# Varying an antibody Fv against a Cro protein

The target is the Cro protein from Ruthgordonvirinae, or possibly one domain of it.

Target sequence: MQHGKPAILRVNQDAVRQGMKRKRIPNFDVLAERLSVSRATIYRTVTGSDTPNPAVLAGLHLWLGIPWTRLLVAEDPNVDTASERLAS

Starting Fv, with each chain numbered sequentially: VH: QVQLVQSGGEVKKPGASVKVSCKASGYTFTDYYISWVRQAPGQGLEWMGWITDGGIDSNYEQKFQGRVTMTTDTSTGTAYMELRSLTSDDTAVYYCARIPIFFPFGVPDDDPVVWGQGTTVTVSS VL: DIQLTQSPDSLAVSLGERATINCKSSQSLFRSSEQKNKLAWYQQKPGQPPKLLIYWASTRASGVPDRFSGSGSGTDFTLTISSLQAEDVAVYYCQQYYSRTWTFGGGTKVDIK

Co-folded model of the target and the binder:
Amino acid sequence: MQHGKPAILRVNQDAVRQGMKRKRIPNFDVLAERLSVSRATIYRTVTGSDTPNPAVLAGLHLWLGIPWTRLLVAEDPNVDTASERLAS
Amino acid sequence: QVQLVQSGGEVKKPGASVKVSCKASGYTFTDYYISWVRQAPGQGLEWMGWITDGGIDSNYEQKFQGRVTMTTDTSTGTAYMELRSLTSDDTAVYYCARIPIFFPFGVPDDDPVVWGQGTTVTVSS
Amino acid sequence: DIQLTQSPDSLAVSLGERATINCKSSQSLFRSSEQKNKLAWYQQKPGQPPKLLIYWASTRASGVPDRFSGSGSGTDFTLTISSLQAEDVAVYYCQQYYSRTWTFGGGTKVDIK
Repeated sequence: MQHGKPAILRVNQDAVRQGMKRKRIPNFDVLAERLSVSRATIYRTVTGSDTPNPAVLAGLHLWLGIPWTRLLVAEDPNVDTASERLAS
Repeated sequence: QVQLVQSGGEVKKPGASVKVSCKASGYTFTDYYISWVRQAPGQGLEWMGWITDGGIDSNYEQKFQGRVTMTTDTSTGTAYMELRSLTSDDTAVYYCARIPIFFPFGVPDDDPVVWGQGTTVTVSS
Repeated sequence: DIQLTQSPDSLAVSLGERATINCKSSQSLFRSSEQKNKLAWYQQKPGQPPKLLIYWASTRASGVPDRFSGSGSGTDFTLTISSLQAEDVAVYYCQQYYSRTWTFGGGTKVDIK
């Protein structure tokens, strides 16, 4: 029986993609140099990990100019609002 | 135009291993997933796993855990899928696909999902 | 693991008529952080690799004719071919990319009646 799971912090991937375009950062190699973190750390924060690395988050906010409210998104793993919606 | 060219078909005996290659022409695997999908004769598509960024991250379907290894060689732009302990149930066409890391938020026209031509692996006693 | 169940297994439709294919997921594919359903539709013709038709449940990929449309949300999804053409004879697959395991549905074969 599944009891309630805690909320999941996720990175808004589209915000990161748009920020990289805006700052003319072509790939994660260049981003890693700008943020002074490893490429693997960026990758896992943006695409793979449910728990983003704080240094990457700070760098994305500061260097790419992404507002916190755009960059960070909470996901509720316990409630599937789409399956409970009335027919539209 | 990016192409994924896979290695040629292979015939194997039960218990052997097979290693299928997938080479990207004119582009690297940086910021892409390489997904491996197989299809047994007359059957549906079966996802096997993906690998990304020169092997930094990967994920395999549970039924293949322990039997499959996916790798990349960034110096040649080639991805590999090795399947061990083959049985006749592993007879299939094996496909690789290159998928942008930000799919679908990328630029689909300029950076589409690209499939290899498929590699037939036949396992017979 | 997320299971995808397609129906019907096969479908025969007259040229110019509507084909409807269903895909049901064992759990919701709606990503609230993105406000998107993480479901794709693929077309596979004999002897060819699959071709992406639809992503986000309802968005057509570049170059896909507008007779192909996707709909649905959460656990129930539909691919519709509004006016079947001869070149649409193929097997159609749904795929989820909500989780890190990118499961396919069992496929639906579409033929001309």

All structures and binding effects here are computed rather than measured, so they may be mistaken.

## Heavy-chain I101V with light-chain R100L

Heavy-chain Ile101, in CDR-H3, rests against target Tyr43, while light-chain Arg100, in CDR-L3, grazes target Gly48. The variant is a poorer predicted binder than the starting design, which remains the reference. No reliable pose emerges. Valine may be too short for Tyr43, but either change could be responsible.

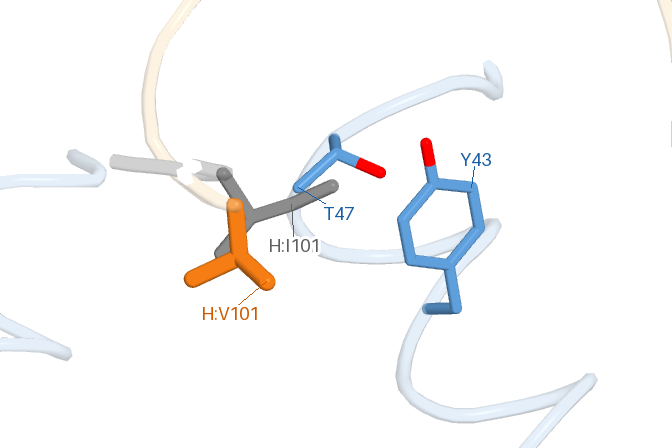
Heavy-chain I101V overlaid on the reference pose near target Tyr43 and Thr47, with the old side chain gray, the new one orange and target residues blue. Throughout, dashed lines are the polar contacts of just the one model drawn; the text counts only contacts that most of the models share.

## Heavy-chain F102Y/light-chain S28H

Heavy-chain Phe102, in CDR-H3, contacts target Gln13, Arg17, Met20, Phe28 and Val46. Light-chain Ser28, in CDR-L1, has no consistent partner. Together, the changes are expected to reduce affinity sharply. The pose becomes uncertain, perhaps because tyrosine pushes a hydroxyl into a largely nonpolar pocket.

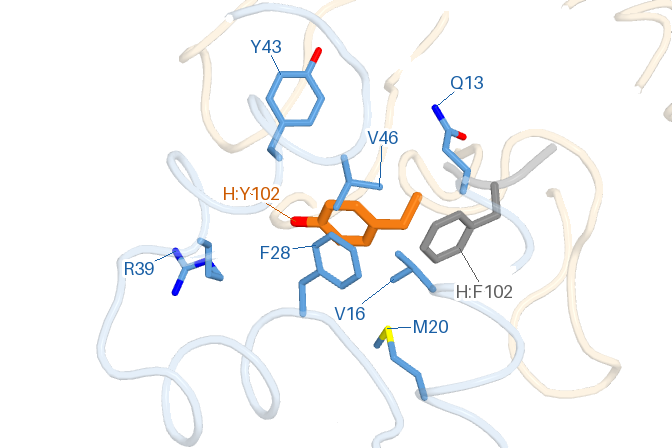
Heavy-chain F102Y among target residues including Met20, Phe28 and Val46.

## Heavy-chain T30G

Thr30, in CDR-H1, only brushes target Asp29 and Arg39. With glycine, the modelled interaction gets stronger, and this variant becomes the reference.

The pose shifts, and the backbones of heavy-chain Gly30 and Asp53 hydrogen-bond to target Arg39, though Asp53 loses its salt bridge there. Heavy-chain Phe103 also settles against target Asp14 and Arg17. Glycine's small size and flexibility may let the loop approach Arg39.

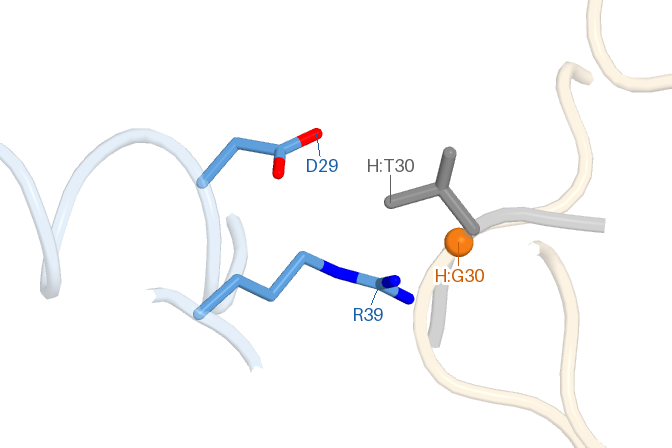
Heavy-chain T30G beside target Asp29 and Arg39.

## Heavy-chain I56R

Ile56, in CDR-H2, lies against target Arg39, Ala40 and Tyr43. The arginine variant comes out far behind in the prediction. It has no dependable pose, plausibly because the new positive charge repels target Arg39.

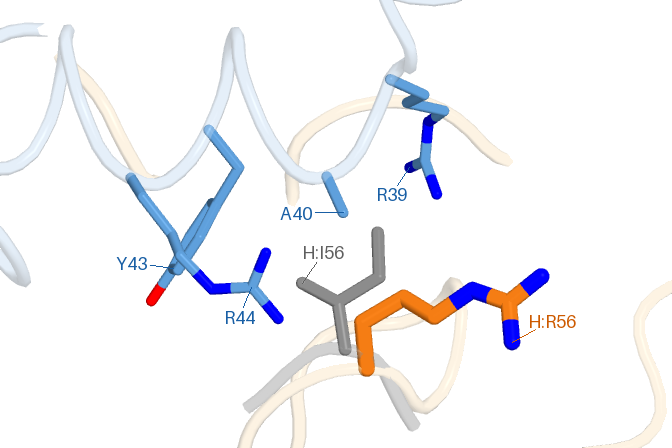
Heavy-chain I56R overlaid on the reference pose near target Arg39, Ala40, Tyr43 and Arg44.

## Heavy-chain W50R

Trp50 makes only glancing contact with target Tyr43. Replacing it is expected to hurt badly. The model cannot place the complex with confidence. So marginal a contact hardly explains this, although tryptophan may support the neighbouring loops.

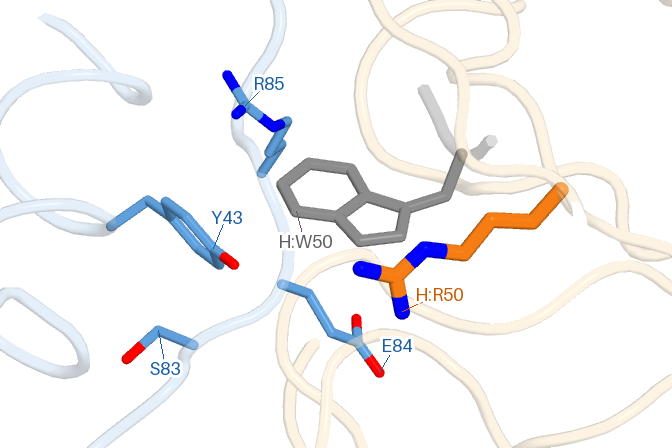
Heavy-chain W50R with target Tyr43, Ser83, Glu84 and Arg85.

## Heavy-chain F102Y/light-chain F30K

Heavy-chain Phe102 fills its pocket, which now includes target Val16, and light-chain Phe30, in CDR-L1, skims target Asp80. This variant is a much poorer predicted binder. Again no convincing pose forms. Two such results with different partner changes cast suspicion on tyrosine, though it is never tested alone.

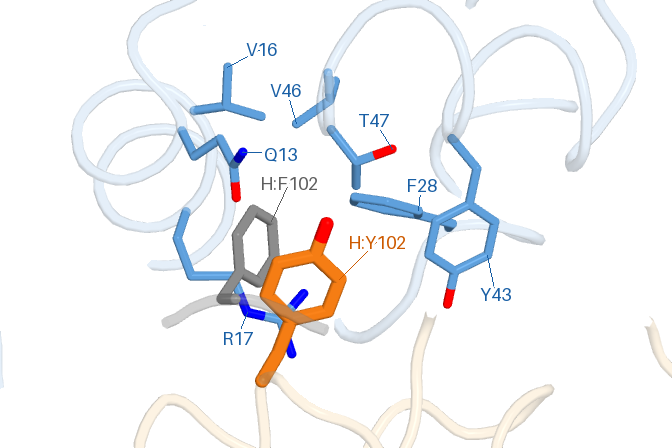
Heavy-chain F102Y among target residues including Val16, Phe28 and Val46.

## Heavy-chain D31G

Asp31, in CDR-H1, touches target Asn27 and Phe28, hydrogen-bonds to the Phe28 backbone and forms a salt bridge with target Arg39. The modelled interaction gets much weaker with glycine.

Gly31 merely grazes target Phe28 and Tyr43, and heavy-chain Gly30 and Asp53 lose their bonds to Arg39. New hydrogen bonds to target Tyr43 and Ser49 do not compensate, suggesting that the aspartate anchors a wider network.

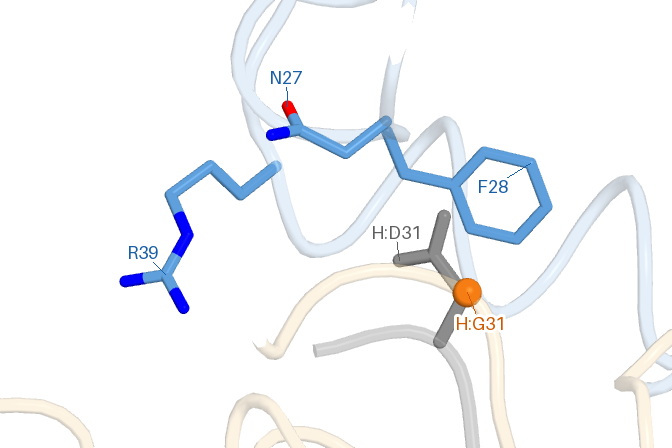
Heavy-chain D31G near target Asn27, Phe28 and Arg39.

## Heavy-chain D31I/light-chain Q27H

Heavy-chain Asp31 bonds to target Phe28 and Arg39, whereas light-chain Gln27, in CDR-L1, hardly reaches target Glu84. The pair is expected to reduce affinity. Ile31 still contacts Phe28 and His27 meets target Asp80, but the same bonds to Arg39 disappear. Nonpolar packing seems an incomplete substitute for the carboxylate.

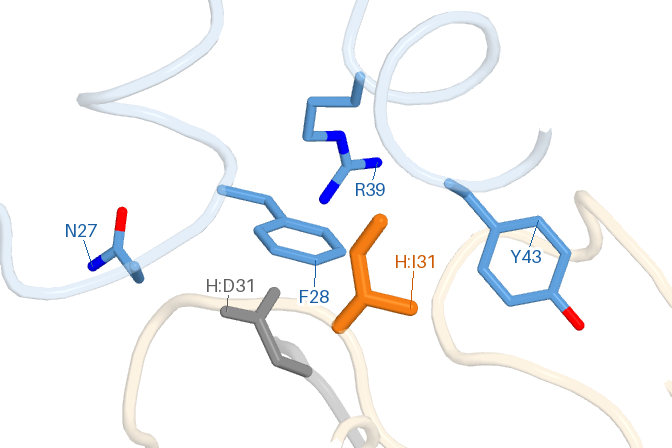
Heavy-chain D31I near target Asn27, Phe28, Arg39 and Tyr43.

## Heavy-chain G30A/light-chain S32D

The backbone of heavy-chain Gly30 hydrogen-bonds to target Arg39, and light-chain Ser32, in CDR-L1, bonds to the backbone of target Asp76. The variant falls well behind in the prediction.

The pose moves and both bonds vanish. Arg39 trades its salt bridge with heavy-chain Asp31 for one with Asp53. Alanine may restrict the loop as threonine seemed to, and the new aspartate may be repelled by an acidic stretch of the target.

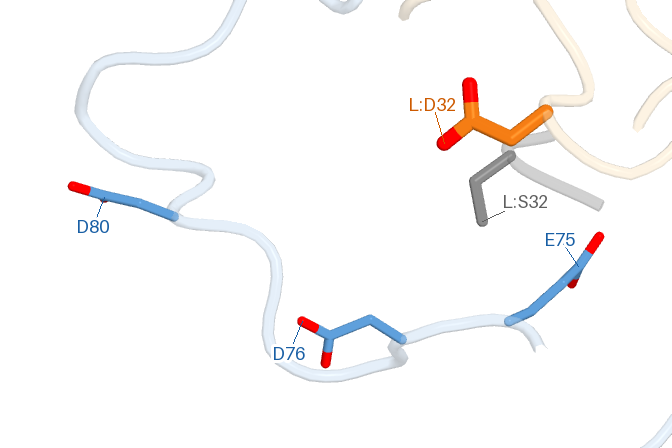
Light-chain S32D near target Glu75, Asp76 and Asp80.

## Heavy-chain T52E/F102G

Thr52, in CDR-H2, leans on target Tyr43, and Phe102 occupies the pocket around target Met20 and Phe28. A large drop in affinity is predicted. No trustworthy pose remains. Glycine would leave the pocket empty, and glutamate may fit poorly against Tyr43, but their effects cannot be separated.

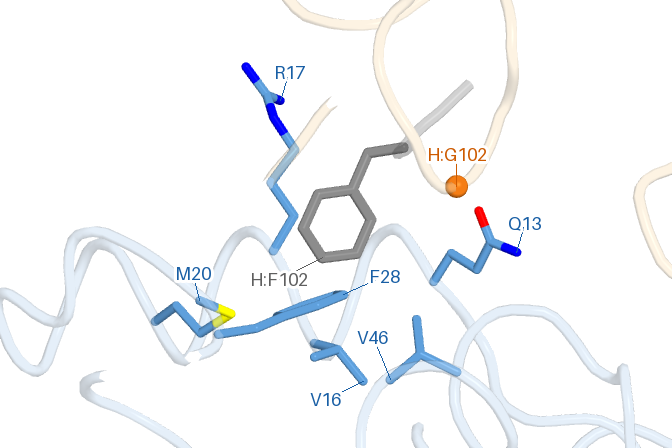
Heavy-chain F102G overlaid on the reference pose near target Val16, Met20, Phe28 and Val46.

## Heavy-chain I56E/light-chain S32H

Heavy-chain Ile56 contacts target Arg39, Ala40 and Tyr43, while light-chain Ser32 bonds to the target Asp76 backbone. Here the modelled interaction gets weaker.

Glu56 keeps the packing and adds a salt bridge with Arg39, but heavy-chain Asp53 loses its bond to that arginine. His32 gives up the serine's bond, and light-chain Ser33 leaves target Arg10. These losses apparently outweigh the new ion pair.

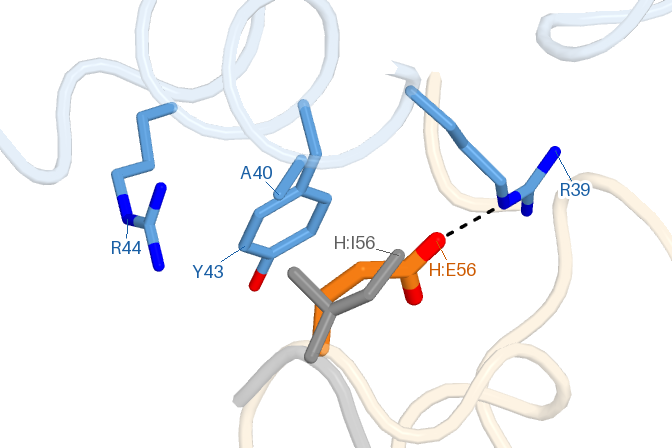
Heavy-chain I56E beside target Arg39, Ala40, Tyr43 and Arg44.

## Heavy-chain F103P

Phe103, in CDR-H3, sits against target Asp14 and Arg17. Proline is expected to hurt. It makes only faint contact with target Gln13 and Arg17, so it probably covers less of this helix and may also constrain the loop.

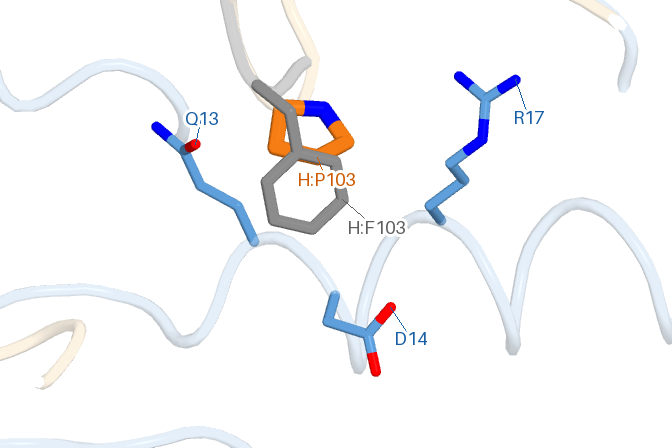
Heavy-chain F103P near target Gln13, Asp14 and Arg17.

## Heavy-chain P108G

Pro108, also in CDR-H3, presses against target Arg17. The glycine variant comes out ahead in the prediction and becomes the reference.

Gly108 scarcely touches Arg17, but heavy-chain Asp109 now forms salt bridges with target Arg17 and Lys21. Heavy-chain Phe103 loses its packing, and light-chain Tyr98 its hydrogen bond to target Asp80. A more flexible loop probably lets the aspartate reach the basic pair.

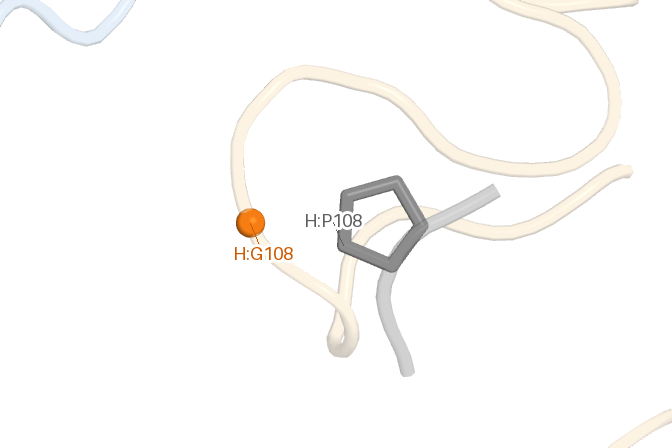
Heavy-chain P108G with the previous binder overlaid on the new pose, and no target residue near enough to draw.

## Heavy-chain Y33H/light-chain S32K

Heavy-chain Tyr33, in CDR-H1, lightly touches target Tyr43 and Thr47, and light-chain Ser32 now just brushes target Val73 and Glu75. The result is a poorer predicted binder. Yet His33 hydrogen-bonds to Tyr43 and Lys32 forms a salt bridge with target Asp80, so the contacts leave the decline unexplained.

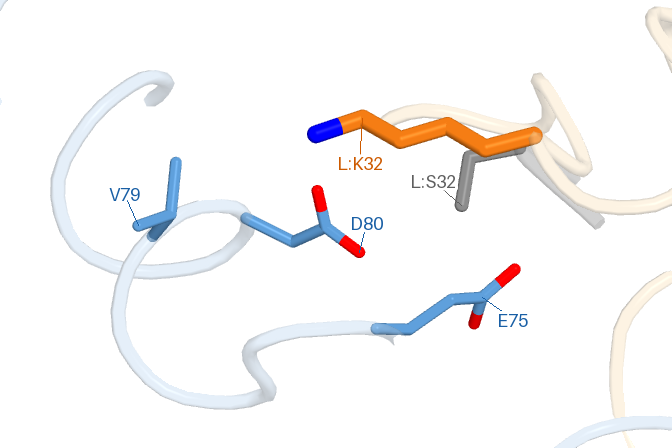
Light-chain S32K near target Glu75, Val79 and Asp80.

## Heavy-chain F29S/F102W

Phe29, in CDR-H1, has no lasting target contact, while Phe102 touches target Gln13, Val16, Arg17, Met20, Phe28 and Val46. These changes are expected to enhance affinity, and both are kept.

Trp102 meets the same residues, and Ser29 grazes target Pro26 and Asn27. Heavy-chain Asp110 takes over Asp109's salt bridges, Phe105 packs against target Arg17, and Gly30 loses its bond to target Arg39. The larger ring may fill the pocket more fully, but neither change is tested alone.

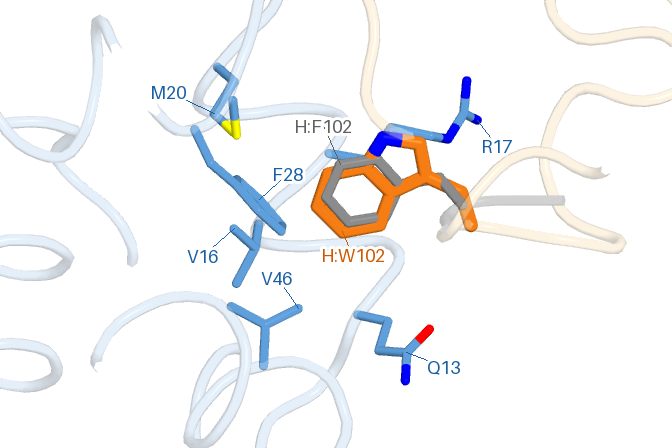
Heavy-chain F102W among target Gln13, Val16, Arg17, Met20, Phe28 and Val46.

## The resulting design

The best design carries heavy-chain F29S/T30G/F102W/P108G. It is a far better predicted binder than the start, with a confidently modelled interface.

Final sequence: VH: QVQLVQSGGEVKKPGASVKVSCKASGYTSGDYYISWVRQAPGQGLEWMGWITDGGIDSNYEQKFQGRVTMTTDTSTGTAYMELRSLTSDDTAVYYCARIPIWFPFGVGDDDPVVWGQGTTVTVSS VL: DIQLTQSPDSLAVSLGERATINCKSSQSLFRSSEQKNKLAWYQQKPGQPPKLLIYWASTRASGVPDRFSGSGSGTDFTLTISSLQAEDVAVYYCQQYYSRTWTFGGGTKVDIK

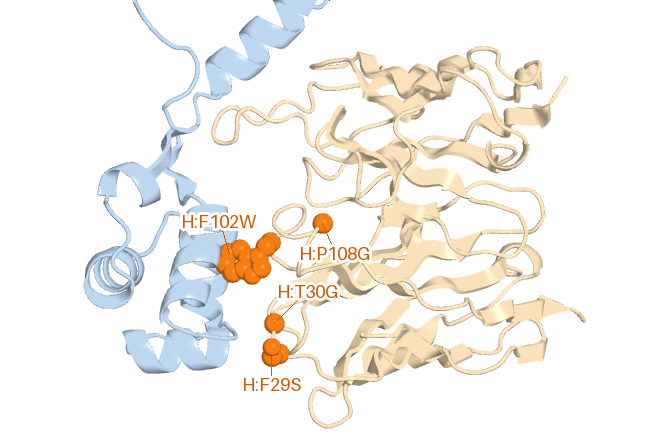
The final complex, with the target pale blue, the binder pale orange and the changed side chains as orange spheres.

## What this target wants from a binder

The predictions favor phenylalanine or tryptophan at heavy-chain 102, in the pocket lined by target Val16, Met20, Phe28 and Val46. They also favor aspartate at heavy-chain 31, bonding to target Phe28 and Arg39, and an acidic CDR-H3 residue facing target Arg17 and Lys21. Glycines at heavy-chain 30 and 108 seem to help the loops fit.

Target Tyr43 is surrounded by heavy-chain Tyr33, Thr52, Ile56, Asp57 and Ile101, mostly uncharged side chains that appear worth keeping. At the acidic edge of the site, light-chain Arg31 pairs with target Glu75, and the small, polar Ser32 bonds to the target Asp76 backbone.

The predictions argue against arginine at heavy-chain 50 or 56, proline at 103, and removing the carboxylate at 31. Tyrosine or glycine at heavy-chain 102 and charged or bulkier residues at light-chain 32 also look unfavorable, although they appear only in paired changes.